# Mutational analysis of a nanobody against a bacterial ABM domain protein

The target was a bacterial ABM domain-containing protein. The site combined a helical face (Q65, D69, F72, S73, F77, Q78, A81, V84, D85), hydrophobic strand residues (L8, L94, F96) and nearby loops that included N6, E90, P91 and L92.Target sequence: MNTSSNVLVSIAVLKAKAGKEQALKQELLALVEPTRAEPGNLDYVLFKLRDEQGTFYMREAFRDQAALDAHFSMPYFQRFAATVDDLLEEPLQLIFLEQVSA

Starting nanobody (VHH): QVQLVESGGGLVQAGGSLRLSCAASGFTDGILVVAWFRRAPGKEREFVAAIDLVLRKTYYTDSVKGRFTISRDHAKNTVSLQMNSLRPEDTAVYYCARSRSLRYPTAEETYDYWGQGTRVTVSA

Folding the sequences together gives this model.
């Protein structure tokens, strides 16, 4: 039986252009507190790949698709979105996950 | 139930306008890009427009630039295609599609779910 959960669990992957690693890090850090304050956010934690400069992962969970869409619509996210392509080596990825452990 | 439902198709005279809407429901694995494709009689399905819901970028095939606008309708929580200055060659069945990838938004193979289509007929 499915729990009827609509929770979207994902990992965002962001790879900085050479020389843009600290700028990308600062932009991503600036998203953390505002995102955690959103009513629909359940998890939002920034990680850096340990043995490289410039690859970041955001572990995310949102209540449902509407909550995720609201996150993308926030002014602080839109400001990030308007400039992030100049910092990224490739388009960001958002990988949706199914939880398989308790 | 997972659904993409198109609406707004119809018959219009050349030079006229139509607004298509795409409503998505039931998806549990995210939607990152929504696109419109079309299939004219006797032709293969072709890309028309896409909107990236994360970065809010829009993409258009050359033949519709300046005439068609894809947008997110916040009041209805839908993706719309405003089609102005319609021409007879815009006559087609228009399909809404979604992708879970931000890469290659104009490539048909990135879209893994499709609506049933809505017919647009533009008379001379």
């Amino acid at each position: 039986m499915n729990t009827s959960s609509n929770v979207l669990v994902s990992i965002a992957v962001l790879k900085a252009k050479a020389g843009k690693e600290q700028a990308l890090k600062q932009e991503l850090l600036a998203l953390v507190e505002p995102t955690r304050a959103e009513p629909g956010n359940l998890d939002y934690v920034l990680f850096k790949l340990r043995d490289e400069q410039g690859t970041f992962y955001m572990r995310e969970a949102f209540r449902d698709q509407a909550a995720l869409d609201a996150h993308f619509s926030m002014p602080y996210f839109q400001r990030f979105a308007a400039t992030v392509d100049d910092l990224l080596e490739e388009p960001l990825q958002l990988i949706f996950l199914e939880q398989v452990s308790a | 139930q997972v659904q993409l439902v198109e609406s707004g198709g119809g018959l219009v005279q050349a030079g006229g306008s139509l607004r298509l809407s795409c409503a998505a429901s039931g998806f549990t694995d995210g939607i990152l890009v929504v696109a419109w494709f079309r299939r004219a009689p006797g032709k293969e399905r072709e890309f028309v427009a896409a909107i990236d819901l994360v970065l809010r970028k829009t993409y258009y095939t050359d033949s519709v630039k300046g005439r068609f606008t894809i947008s997110r309708d916040h009041a209805k929580n839908t993706v719309s295609l405003q089609m102005n200055s319609l021409r007879p060659e815009d006559t087609a069945v228009y399909y809404c599609a979604r992708s879970r990838s931000l890469r290659y938004p104009t490539a048909e193979e990135t879209y893994d779910y499709w609506g049933q289509g809505t017919r647009v007929t533009v008379s001379a």

All structures and binding outcomes described here came from computation, and none was measured. Residues are numbered sequentially along each chain, without an antibody numbering scheme. Each trial mutated the best nanobody so far, called the incumbent.

## 1. L55Y

L55, in CDR2, lay against target A81, V84 and L92. Its mutation to tyrosine improved predicted binding, and the variant became the incumbent. Y55 kept the contacts with A81 and V84. Binder I31, L32 and R100 gained contacts with target Q65, F72 and F96, respectively, although binder K57 lost its salt bridge to D85. The ring may have seated the loops better across the site.

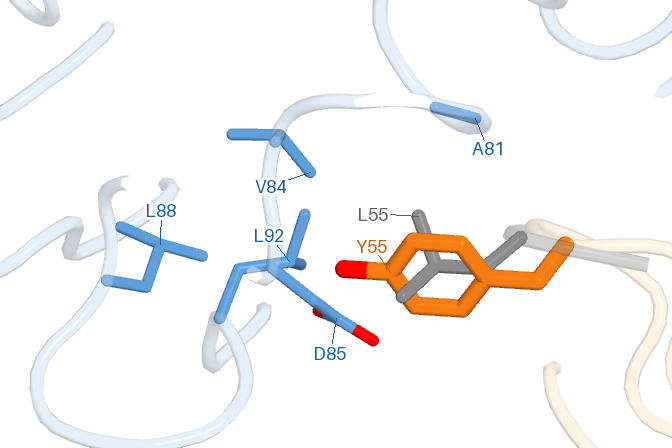
L55Y is shown with the old side chain in gray, the new one in orange, and target A81, V84, D85, L88 and L92 in blue. Dashes in these pictures mark polar contacts in a single prediction; the text goes by what most predictions agree on, which may be fewer bonds.

## 2. L53Y, R56L and K57R

In CDR2, L53 grazed target D69 and F72, R56 hydrogen-bonded to target S73, and K57 had no steady partner. The modelled interaction got stronger, and all three mutations were carried forward. Y53 rested on target D69, L56 rested on Q78, and R57 formed a salt bridge with D85. Binder Y55 also gained a hydrogen bond to the target L92 backbone. Both packing and charge pairing could have contributed.

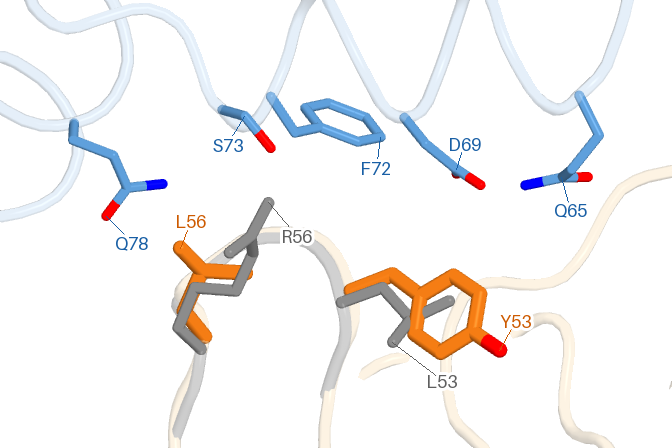
R56L and L53Y are shown with target D69, F72, S73 and Q78.

## 3. Y55V, R57H and R103Y

Y55 contacted target A81, V84 and L92, while R57 and the CDR3 residue R103 formed salt bridges with target D85 and E90. Predicted binding was greatly reduced, and no reliable binding mode emerged. Removing the ring together with two positive charges may have cost too many anchors.

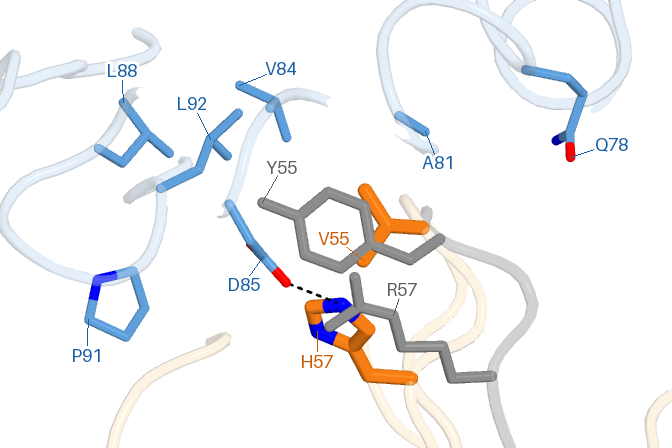
Y55V and R57H are shown with target A81, V84, D85 and L92.

## 4. Y55L, L56R and R57K

These mutations restored three starting residues. Y55 had bonded to the target L92 backbone, L56 had touched Q78, and R57 had paired with D85. The modelled interaction got weaker. K57 kept the salt bridge and R56 reached target S73 and Q78, but L55 touched only A81, and binder V54 lost its backbone hydrogen bond to Q78. Poorer coverage of the hydrophobic patch was one plausible cause.

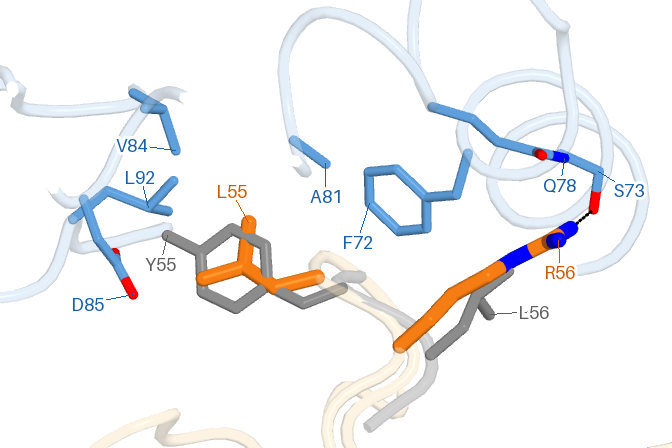
Y55L and L56R are shown with target S73, Q78, A81 and L92.

## 5. I31Q, L32F and Y55A

In CDR1, I31 contacted target Q65 and L32 lay on target L94 and F96; Y55 covered the patch around V84. The combination was expected to reduce affinity sharply, and the nanobody could not be placed with confidence. Alanine probably left the patch uncovered, although the CDR1 mutations may also have mattered.

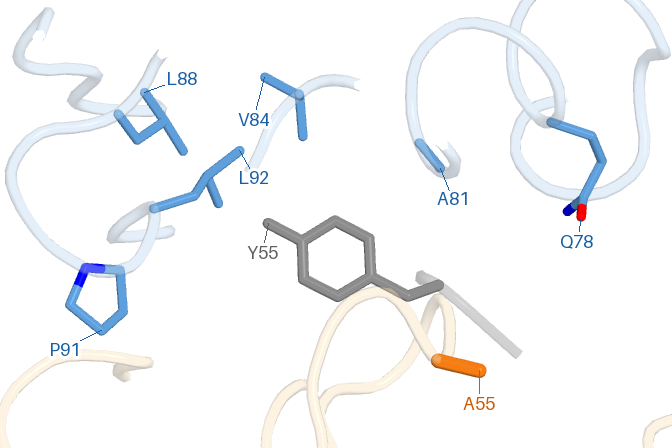
Y55A is shown with target A81, V84 and L92.

## 6. L32D and R100W

L32 touched target L94 and F96, and R100 in CDR3 also leaned on F96. Predicted binding fell steeply, leaving no dependable model of the complex. A carboxylate would be costly to bury against these hydrophobic residues, but its effect could not be separated from the bulk of tryptophan.

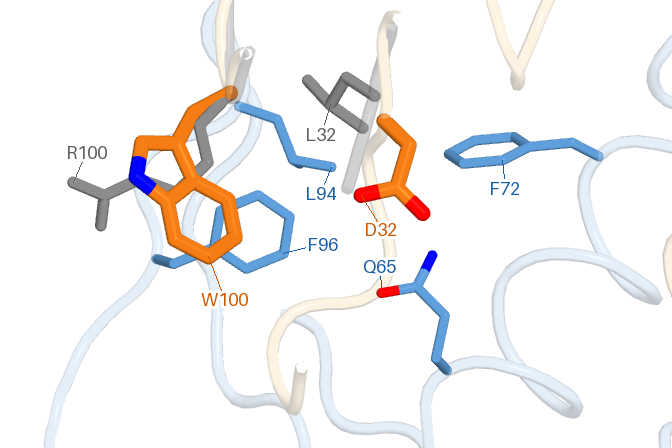
L32D and R100W are laid onto the earlier design's pose, beside target Q65, F72, L94 and F96.

## 7. I31Y

I31 lay against target Q65 and hydrogen-bonded to it through its own backbone. Tyrosine reduced predicted binding. The hydrogen bond survived but the packing did not, and a new contact between binder L32 and target F72 did not compensate. The smaller aliphatic side chain apparently fitted Q65 better.

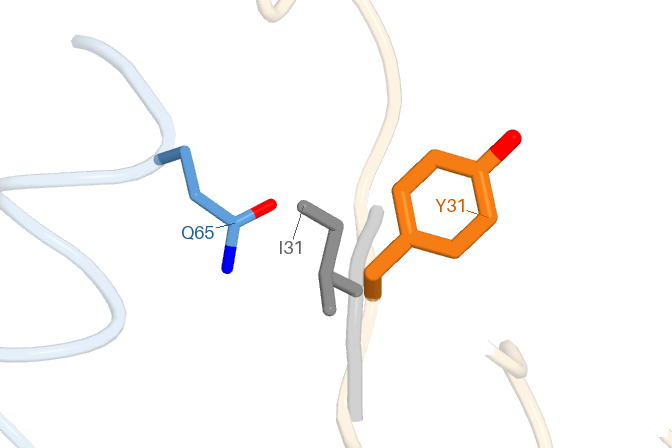
I31Y is shown with target Q65.

## 8. G30L, Y53W and L102Y

G30 in CDR1 skimmed target L8, Q65 and F96, Y53 rested on D69, and L102 in CDR3 touched target L92. The modelled interaction got much weaker, and the binding orientation was uncertain. All three mutations added bulk, so crowding was a possible cause.

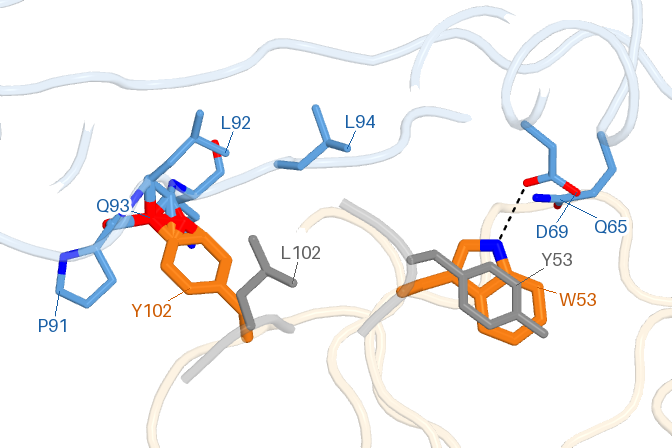
L102Y and Y53W are shown with target Q65, D69, P91 and L92.

## 9. G30N and Y55F

G30 made only marginal contact, whereas Y55 covered its patch and bonded to the target L92 backbone. The pair was expected to reduce affinity. N30 only brushed target F96, and F55 added target F77 but lacked the hydrogen bond. The nanobody shifted, gaining some contacts while losing its backbone bonds to target Q65 and Q78. Loss of either the hydroxyl or glycine's flexibility could have caused this movement.

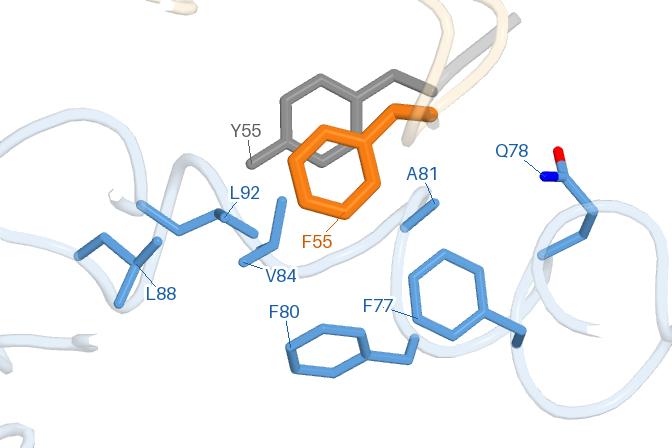
Y55F is shown with target F77, A81, V84 and L92.

## 10. V54I and Y55R

V54 in CDR2 sat against target F72 and F77, with a backbone bond to Q78, and Y55 covered the adjacent patch. Predicted binding was much reduced, with no trustworthy pose. Arginine's charge probably suited the nonpolar surface poorly, and isoleucine may have crowded the target's rings.

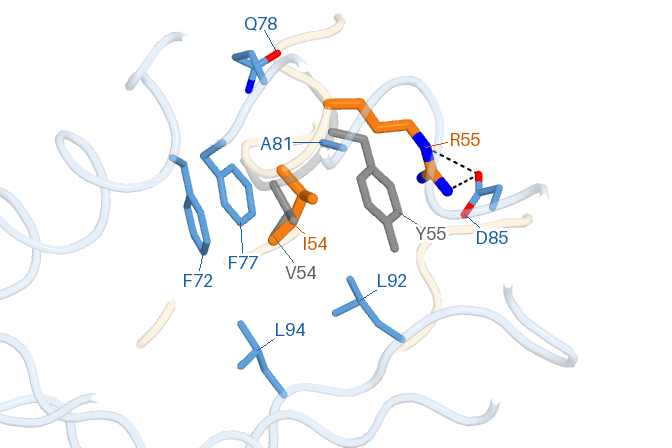
V54I and Y55R are shown with target F72, F77, Q78 and L92.

## 11. G30I, Y55D and R103K

G30 scarcely reached the target, Y55 contacted target A81, V84 and L92, and R103 engaged target E90 and P91. The modelled interaction became far weaker, and no contacts could be confidently assigned. Aspartate on the hydrophobic patch was a likely liability, though this trial did not isolate it.

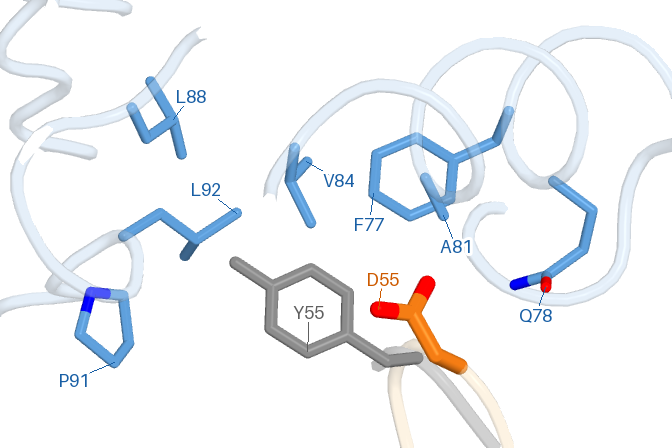
Y55D is laid onto the earlier design's pose, beside target A81, V84 and L92.

## 12. I31V and L32V

I31 touched target Q65, and L32 spanned target L94 and F96. Shortening both reduced predicted binding. V31 retained its interactions with Q65, but V32 reached only F96. The lost L94 contact suggested that position 32 benefited from the length of leucine.

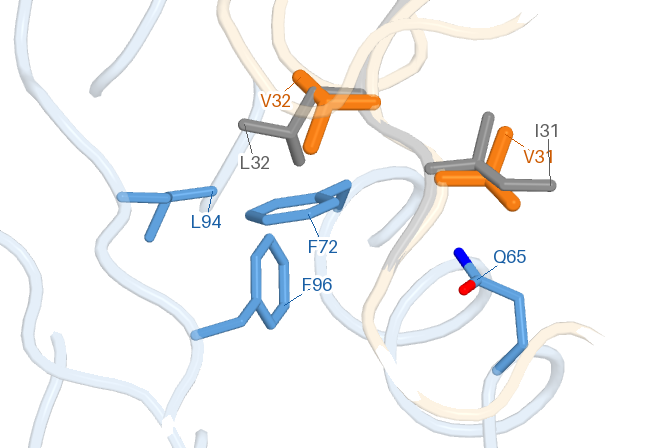
L32V and I31V are shown with target Q65, F72, L94 and F96.

## 13. Y55D

Y55, which covered target A81, V84 and L92, was mutated alone. Aspartate was expected to reduce affinity greatly and gave no credible pose. This mutation was therefore sufficient for a loss like that in trial 11, probably because it exchanged a broad packing surface for a charge that prefers water.

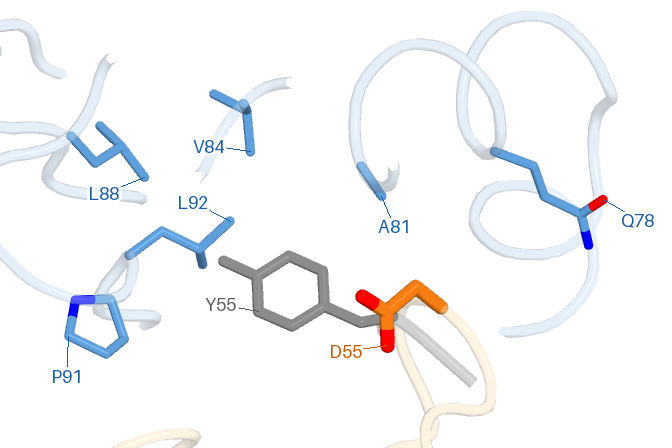
Y55D is shown with target Q78, A81, V84 and L92.

## 14. R103H and P105I

In CDR3, R103 lay along target E90 and P91 and formed a salt bridge with E90; P105 had no steady contact. Predicted binding was improved, and this variant became the incumbent. H103 kept the packing and exchanged the salt bridge for a hydrogen bond to the target P91 backbone, which may have suited this loop better. I105 made no steady contact either, but an effect on CDR3 shape could not be excluded.

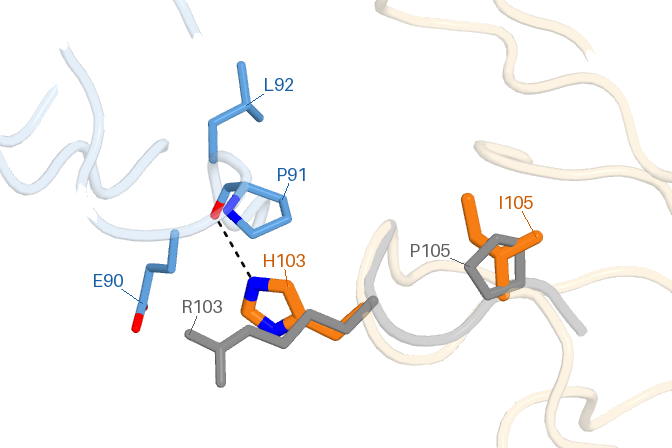
R103H and P105I are shown with target E90, P91 and L92.

## 15. Y55F and L56G

Y55 bonded to the target L92 backbone, and L56 rested on target Q78. The modelled interaction got weaker. F55 again gained target F77 and lost the hydrogen bond, while G56 had no steady partner. Binder V54 also lost its bond to Q78 and its contact with L92. Either mutation could have loosened CDR2.

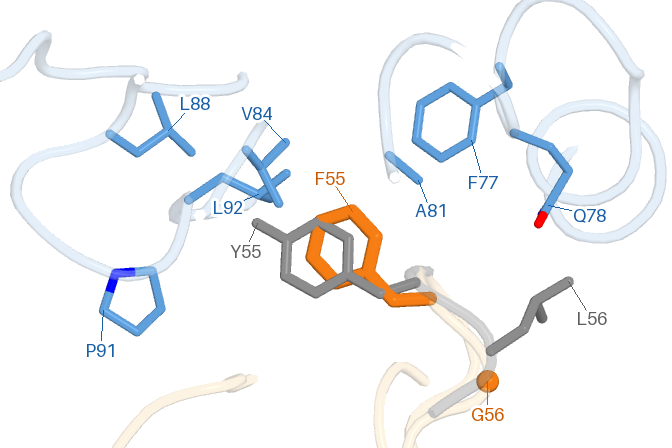
Y55F and L56G are shown with target F77, Q78, A81 and L92.

## 16. L56R

L56, which touched target Q78, was returned to arginine. This reduced predicted binding, even though R56 kept that contact and hydrogen-bonded to target S73. Binder V54 lost contact with target L92, suggesting a less favorable seating of the loop, but the contacts did not clearly explain the result.

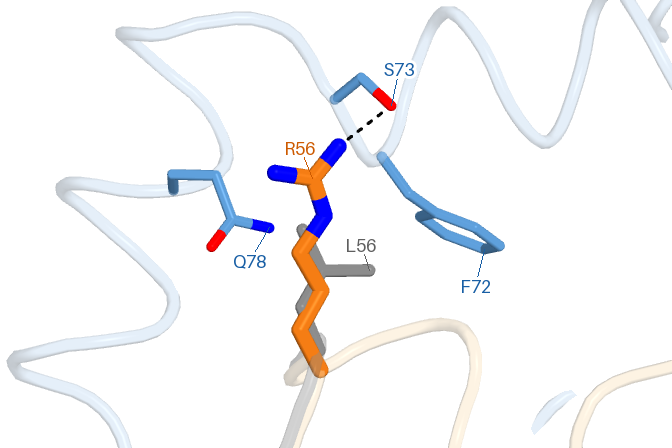
L56R is shown with target F72, S73 and Q78.

## 17. Y55Q

Y55 combined packing against target A81, V84 and L92 with a bond to the L92 backbone. With glutamine, the modelled interaction got far weaker. Q55 hydrogen-bonded to target D85 and the A81 backbone but lost the hydrophobic packing, and binder V54 and L56 lost contacts too. Polar bonds apparently could not replace the ring.

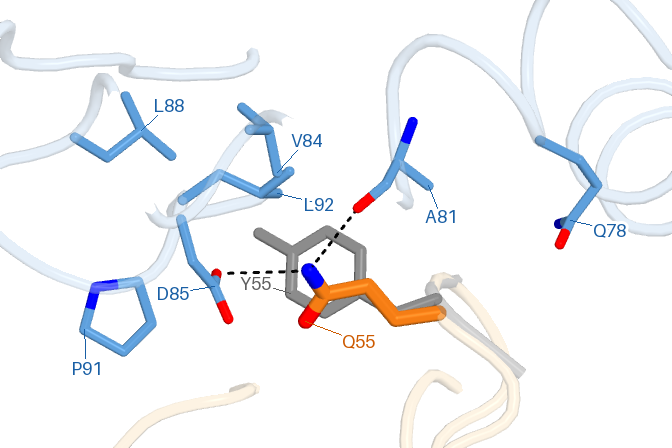
Y55Q is shown with target A81, V84, D85 and L92.

## 18. Y55W and R100I

Y55 occupied the patch beside target L92, and R100 leaned on target F96. The mutations were expected to reduce affinity. I100 kept the F96 contact, and W55 extended its packing to target F77 and F80. However, the bond to L92 disappeared, as did the contacts of binder V54 with Q78 and L92. The larger ring may have displaced CDR2, although R100I could also have contributed.

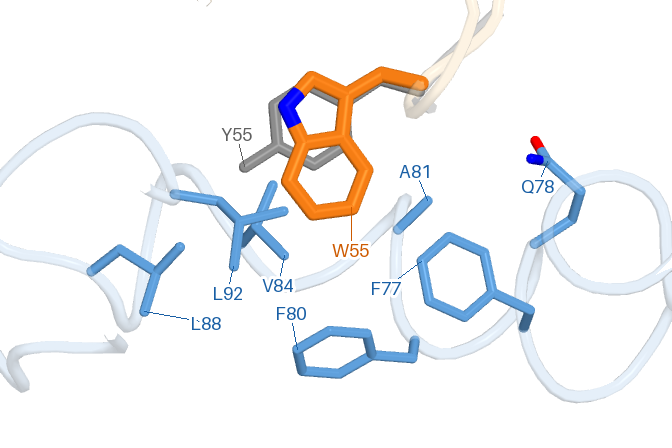
Y55W is shown with target F77, F80, A81, V84 and L92.

## Final design and target preferences

The best design came from trial 14 and carried L53Y, L55Y, R56L, K57R, R103H and P105I. Its predicted binding was far better than that of the starting nanobody, and its interface was modelled with moderate confidence.

Final sequence: QVQLVESGGGLVQAGGSLRLSCAASGFTDGILVVAWFRRAPGKEREFVAAIDYVYLRTYYTDSVKGRFTISRDHAKNTVSLQMNSLRPEDTAVYYCARSRSLHYITAEETYDYWGQGTRVTVSA

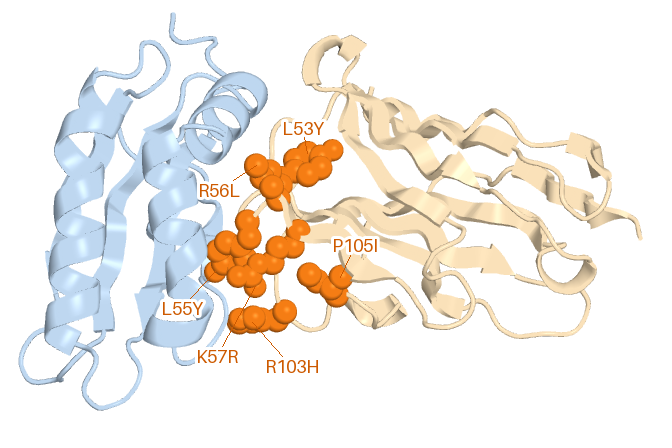
The final complex is shown with the target in pale blue, the binder in pale orange, and side chains that differ from the start as orange spheres.

The predictions favored a largely hydrophobic CDR2 centered on Y55, whose ring covered target A81, V84 and L92 while the residue bonded to the L92 backbone. Beside it, binder V54 lay on target F72 and F77, and leucine was preferred to arginine at position 56. In CDR1, the aliphatic I31 and L32 suited target Q65 and the L94/F96 surface. In CDR3, R100 and L102 rested on target F96 and L92, and H103, tested only alongside I105, bonded to the P91 backbone. Binder R57 and framework R72 supplied positive partners for target D85 and D69.

The predictions argued most directly against aspartate or glutamine at binder position 55, tyrosine at 31 and arginine at 56. Combined mutations gave less specific warnings against small, basic or other aromatic residues at 55, replacing G30, and making L32 shorter, bulkier or charged. Extra contacts did not by themselves improve predicted binding, which was best when hydrophobic packing and backbone hydrogen bonds were retained together.